The starting design was a 121-residue nanobody directed at a thioredoxin family protein from Brevibacillus. All structures and binding effects described here were predicted by computation, not measured in a laboratory.

Target sequence: MEELSRTSIANILDPASSGKAAVFIYTPLCGTCKLAARMLEIVEQMLPGLPLYQVNINAMPELAEKWQVTSVPGLYLVERGVIAEKHFALHSVDFLYQQLKSFF

Starting nanobody sequence: QVQLQESGGGLVQAGGSLRLSCAASGTTLSFGIMGWYRQAPGKEREFVAAIFESGNIIYADSVKGRFTISRDNAKNTVYLQMNSLKPEDTAVYYCAVFLINGRDGTLKHYWGQGTQVTVSS

Here is the predicted structure of the unmutated complex.
């Protein structure tokens, strides 16, 4: 997964220029975040080329405020700058595969 | 420690069938995600099918309806039944296992050595 830069976030939030994207919200000392990240790596092996990003929310508090992020881990599915879906129960590769396959 | 051994590849005419097997040792397959991948000469390795710990199954669109993945927990073996084979299915087929350690969050990938499938017209 690619780490989300401030440049990339501007493109994702722009309704005129962006398609669909998925953003994985984490913090560095979060055990469940580490597990969810590994599950998403497996999904990338099954669905190559997804616009799937990760972000350490402590390093991007402006996004935490904009998206009202109150918990980690989180998977935010975004279409044309608007949050279409939020997922917080990231407990299986099967679930994550189905959500990403159906959204993209 | 985990070892995967594929078998069942070979030469077959278009429209024919083959059954691939992947026997595992050093782990119990019901705890992992088992997958089949294939690689044709000059191409990137591509996903074919997977069976999850839950028993749920997914297929790549190119093989859906023709290929069936299954698992025999008593034999610690996963299978790929390939029907209605086409020349485009010609590739080395690899068995893979993905294991996530729930305690420390590490991901382990295990790959077999591959078995050749050749589909002639």
């Amino acid at each position: 997964m690619e780490e989300l830069s401030r440049t990339s976030i501007a493109n994702i939030l722009d309704p005129a220029s962006s398609g669909k994207a998925a953003v994985f919200i984490y913090t560095p000392l979060c055990g469940t975040c580490k597990l969810a990240a590994r599950m998403l790596e497996i999904v990338e092996q099954m669905l190559p080329g997804l616009p799937l990003y990760q972000v350490n929310i402590n390093a991007m508090p402006e996004l935490a405020e904009k998206w009202q992020v109150t918990s980690v881990p989180g998977l935010y599915l975004v279409e044309r700058g608007v949050i279409a879906e939020k997922h917080f129960a990231l407990h299986s590769v099967d679930f994550l595969y189905q959500q990403l396959k159906s959204f993209f | 420690q985990v070892q995967l051994q594929e078998s069942g590849g070979g030469l077959v005419q278009a429209g024919g069938s083959l059954r691939l097997s992947c026997a595992a040792s050093g782990t119990t397959l019901s705890f992992g995600i088992m997958g089949w991948y294939r690689q044709a000469p000059g191409k990137e390795r591509e996903f074919v099918a997977a069976i999850f710990e839950s028993g749920n199954i997914i297929y790549a669109d190119s093989v859906k309806g023709r290929f069936t993945i299954s698992r025999d927990n008593a034999k610690n073996t996963v299978y790929l039944q390939m029907n209605s084979l086409k020349p485009e299915d010609t590739a080395v087929y690899y068995c893979a296992v993905f294991l996530i350690n729930g305690r420390d969050g590490t991901l382990k990938h295990y790959w077999g050595q591959g078995t050749q499938v050749t589909v002639s017209s």

Residues are numbered sequentially along each chain, not by an antibody scheme. The nanobody sat on a largely helical surface. Its CDR3 residues Phe98, Ile100 and Leu107 together covered target Arg38, Met39, Glu41 and Ile42. Nanobody Ile33, Phe47, Phe52 and Ile58 lay against a hydrophobic patch spanning target Ile42, Met46, Val93 and Tyr97. Polar links included a hydrogen bond from nanobody Asn56 to target Asp94 and a salt bridge from nanobody Asp61 to target Lys101.

Each trial edited the incumbent, the best design up to that point, and was compared with it. All edits refer to nanobody positions.

## Trial 1: Phe52His

Phe52His, in CDR2, was predicted to be strongly deleterious. The phenyl ring had rested against target Met46, Val93 and Asp94, whereas the variant could not be placed on the target with confidence. A smaller, more polar ring probably suited this mostly nonpolar site poorly.

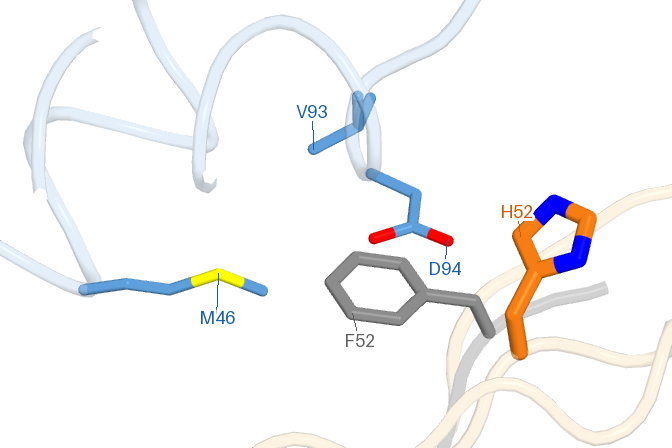
Phe52His laid onto the earlier pose beside target Met46, Val93 and Asp94, with the old side chain gray, the new one orange and target residues blue. Here and below, any dashes link polar atoms that lie close in one sampled model; only those that persist from model to model count as bonds in the text.

## Trial 2: Gly102His

Gly102His, in CDR3, scored far above the starting design and became the incumbent. Glycine had grazed target Leu35, and histidine added only a light touch on target His91.

More changed elsewhere. Framework Tyr37 gained a hydrogen bond to target Gln45, Phe52 reached target Tyr97, and Ile100 exchanged target Arg38 and Ile42 for Leu35. Ile33 also lost target Ile42. The benefit may have come from this resettling, perhaps because replacing glycine restricted the loop.

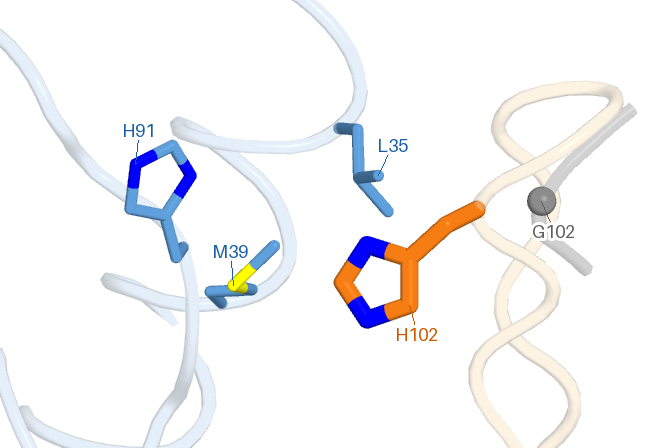
Gly102His with target Leu35, Met39 and His91.

## Trial 3: Ile100Pro

Ile100Pro, in CDR3, was predicted to be neutral, and the incumbent stayed. Isoleucine had packed against target Leu35 and Met39, which proline only brushed. Proline's backbone rigidity may have offset the looser packing in this version of the loop.

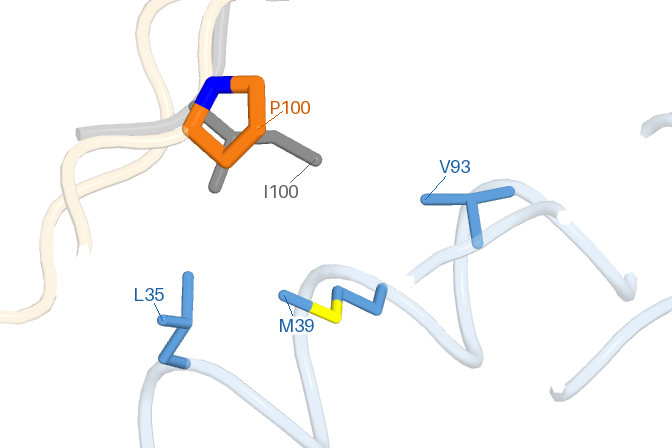
Ile100Pro with target Leu35, Met39 and Val93.

## Trial 4: His109Asp

With His109Asp, in CDR3, predicted affinity was higher, and the edit was carried forward. Histidine had made no persistent target contact, while aspartate formed a salt bridge with target Arg38. Pairing a carboxylate with this positive side chain plausibly explained the gain.

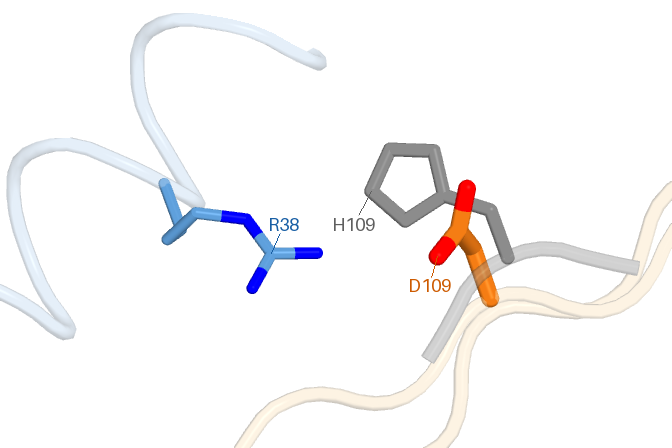
His109Asp with target Arg38.

## Trial 5: Phe98Ile

Phe98Ile, in CDR3, scored level with the incumbent and was not kept. Both side chains packed against target Ile42, suggesting that this contact did not require an aromatic ring. The bridge from Asp109 to target Arg38 disappeared, but Asp61 regained its bridge to target Lys101 and Asn56 packed against target Asp94. These changes may have balanced out.

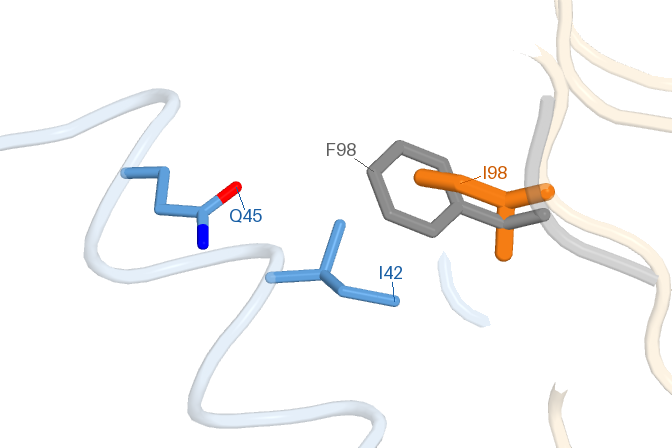
Phe98Ile with target Ile42 and Gln45.

## Trial 6: Thr106Tyr

Thr106Tyr, in CDR3, was predicted to be tolerated, and threonine was retained. Each residue made only glancing contact with target Leu35, so the larger ring found no additional packing.

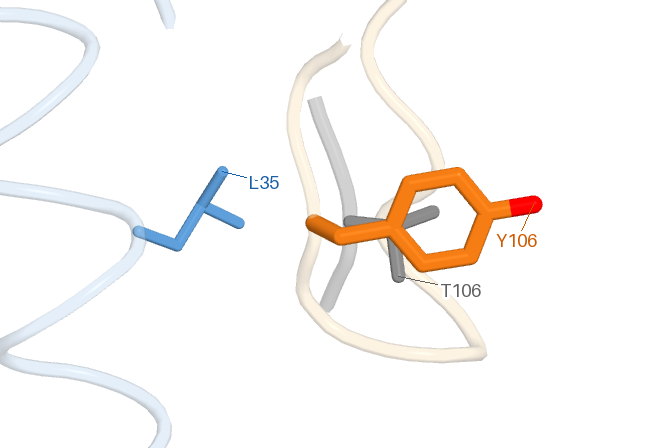
Thr106Tyr with target Leu35.

## Trial 7: Asn56Arg and Gly105Asp

Asn56Arg in CDR2 and Gly105Asp in CDR3 were together favored by the calculation, and both entered the incumbent. Asn56 had hydrogen-bonded to target Asp94. The longer, positively charged arginine formed a salt bridge with it and packed against both that residue and target Gln98.

Gly105 had just touched target Leu35, whereas aspartate lay against target Gly31, Thr32 and Leu35. Charge pairing and broader packing could both have helped, but neither edit was tested alone.

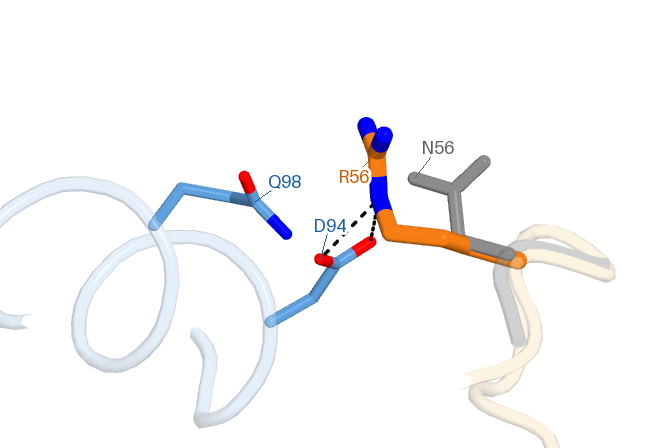
Asn56Arg with target Asp94 and Gln98.

## Trial 8: Ile100Pro

Ile100Pro, applied to the updated incumbent, scored far below it and was discarded. Where isoleucine had covered target Leu35 and Met39, proline now held no lasting contact. His102, which by this stage packed against target His91 and hydrogen-bonded to its backbone, lost both interactions. Asp105 lost target Gly31, although Asp61 recovered its bridge to target Lys101.

The same edit had been neutral in trial 3, so its effect depended on the surrounding sequence. Proline may have been harder to accommodate in the loop that now carried Asp105 and Asp109.

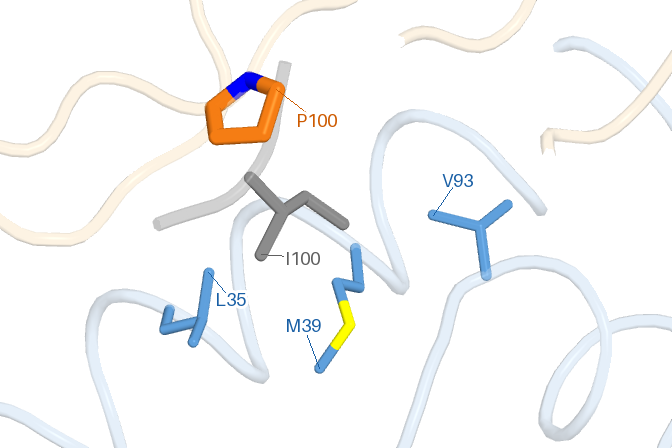
Ile100Pro with target Leu35, Met39 and Val93.

## Trial 9: Phe31Asn and Asn101Asp

Phe31Asn in CDR1 and Asn101Asp in CDR3 left predicted affinity about the same and were not adopted. Neither position engaged the target consistently before or after, which probably explained why losing a ring and adding a charge mattered little.

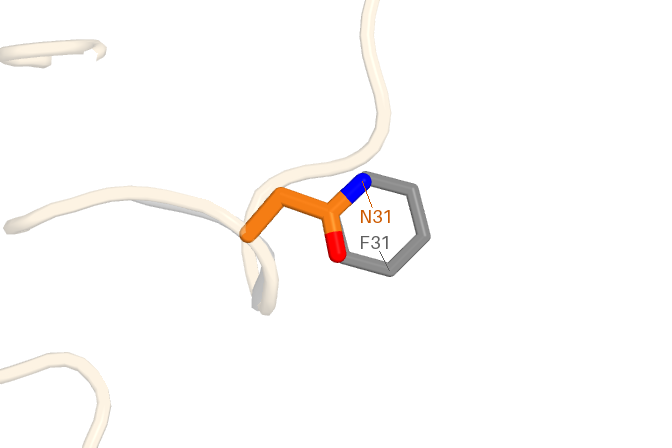
Phe31Asn, with no target residue close enough to be drawn.

## Trial 10: Thr28Ile

Thr28Ile, in CDR1, was predicted to be neutral, leaving the incumbent in place. Neither side chain made steady contact with the target, so the added hydrophobic surface had no partner there.

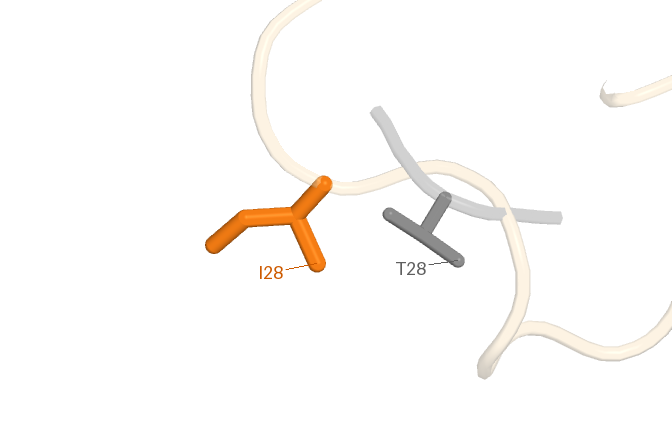
Thr28Ile, with no target residue near enough to show.

## Trial 11: Phe52Pro and Ser54Asn

Phe52Pro and Ser54Asn, both in CDR2, were predicted to be severely damaging as a pair and were dropped. Phe52 had contacted target Met46, Val93, Asp94 and Tyr97, and Ser54 had hydrogen-bonded to target Asp94. Neither replacement maintained a contact, and the nanobody shifted on the target.

Ile33, Phe47 and Ile58 found new packing, but Tyr37, Arg56 and Ile100 lost target Gln45, Gln98 and Met39, respectively. Loss of the phenyl ring would fit trial 1, although the two edits could not be separated.

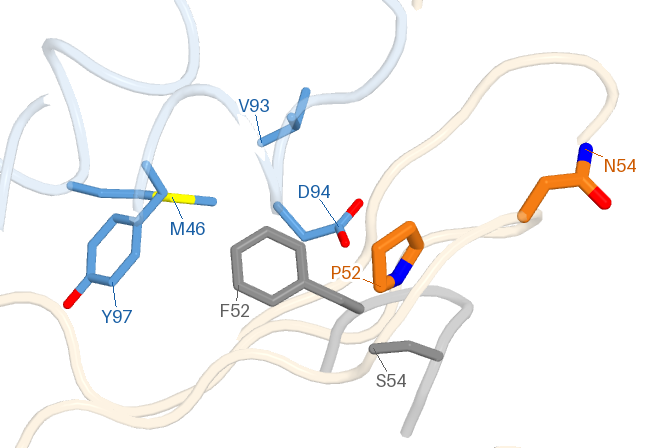
Phe52Pro and Ser54Asn with target Met46, Val93, Asp94 and Tyr97.

## Trial 12: Leu99Val and Ile100Pro

Leu99Val and Ile100Pro, adjacent in CDR3, scored on a par with the incumbent and were not kept. Position 99 had no stable target contact as either residue. Proline gave up isoleucine's packing against target Leu35 and Met39, only skimming Leu35. His102 moved its packing from target His91 to Leu35, which Asp105 lost.

Because proline alone had scored far below this same incumbent, valine appeared to compensate, possibly by changing the loop's preferred shape.

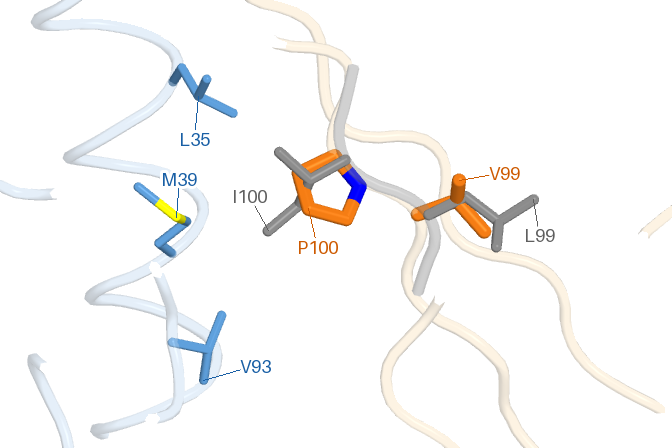
Ile100Pro and Leu99Val with target Leu35, Met39 and Val93.

## Trial 13: Ile33Thr

Ile33Thr, in CDR1, was predicted to be tolerated but was not carried forward. Isoleucine had packed against target Val93, while the smaller, more polar threonine lightly touched target Met46 and Val93. Close packing from this position therefore seemed dispensable.

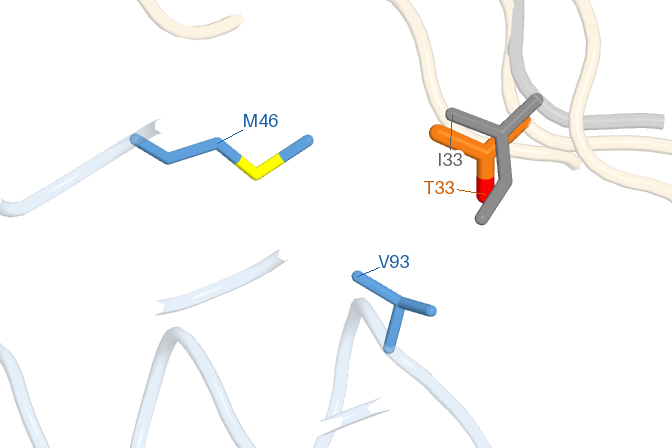
Ile33Thr with target Met46 and Val93.

## Trial 14: Glu53Pro

Glu53Pro, in CDR2, was disfavored by the calculation, and glutamate remained. Neither residue contacted the target steadily, yet neighboring Phe52 lost target Tyr97 and Leu107 lost target Leu35. Proline may have acted indirectly by constraining the backbone beside Phe52.

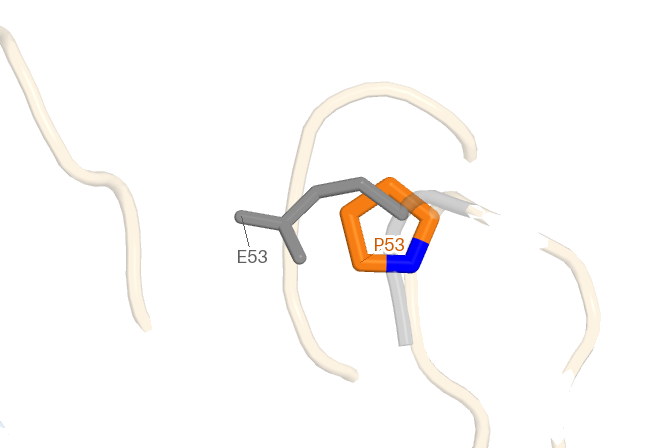
Glu53Pro, with no target residue within drawing range.

## Trial 15: Asn101Asp

Asn101Asp alone, in CDR3, left predicted affinity essentially unchanged and was not adopted. As in trial 9, neither the amide nor the carboxylate had a regular partner on the target.

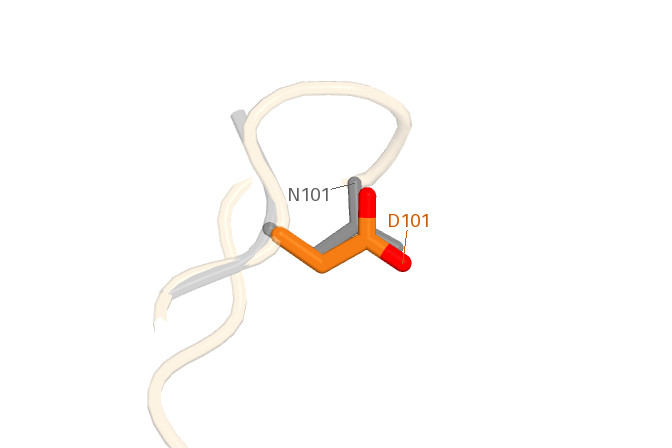
Asn101Asp, with no target residue close enough to appear.

## Trial 16: Asp109Tyr

With Asp109Tyr, in CDR3, predicted affinity was lower, so aspartate stayed. Tyrosine traded the salt bridge with target Arg38 for packing against target Ile42. Phe98 and Leu107 already covered that residue, so charge pairing was probably worth more here, in keeping with trial 4.

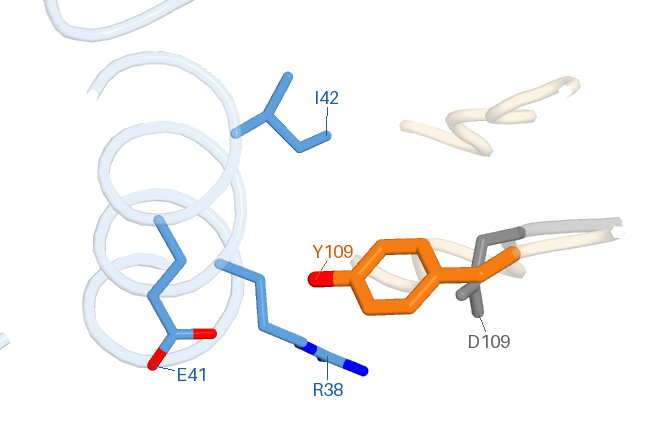
Asp109Tyr with target Arg38, Glu41 and Ile42.

## The final design and the target's preferences

The best design overall was the incumbent from trial 7, carrying Asn56Arg, Gly102His, Gly105Asp and His109Asp. It scored far above the starting design, and its interface was predicted with confidence.

Final nanobody sequence: QVQLQESGGGLVQAGGSLRLSCAASGTTLSFGIMGWYRQAPGKEREFVAAIFESGRIIYADSVKGRFTISRDNAKNTVYLQMNSLKPEDTAVYYCAVFLINHRDDTLKDYWGQGTQVTVSS

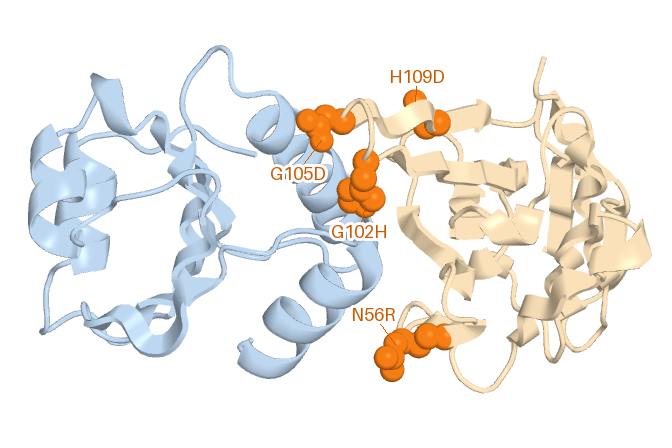
The final complex, with the target pale blue, the nanobody pale orange and side chains that differ from the start as orange spheres.

The predictions favored a hydrophobic center. Nanobody Phe52 covered target Met46, Val93 and Tyr97, flanked by Phe47 and Ile58. Nanobody Phe98, Ile100 and Leu107 together covered target Leu35, Met39 and Ile42, with isoleucine serving about equally well at position 98.

Around that center, they favored histidine at nanobody position 102, beside target His91, and aspartate at 109, opposite target Arg38. Arginine at 56, opposite target Asp94, and aspartate at 105 were favored as a pair. Hydrogen bonds from nanobody Tyr37 to target Gln45 and from Ser54 to target Asp94 completed the modelled interface.

The calculations argued against replacing nanobody Phe52, placing proline at 53 or exchanging Asp109 for tyrosine. Proline at 100 was at best neutral and risky depending on its neighbors. The edits tried at nanobody positions 28, 31, 33, 101 and 106 offered no predicted gain.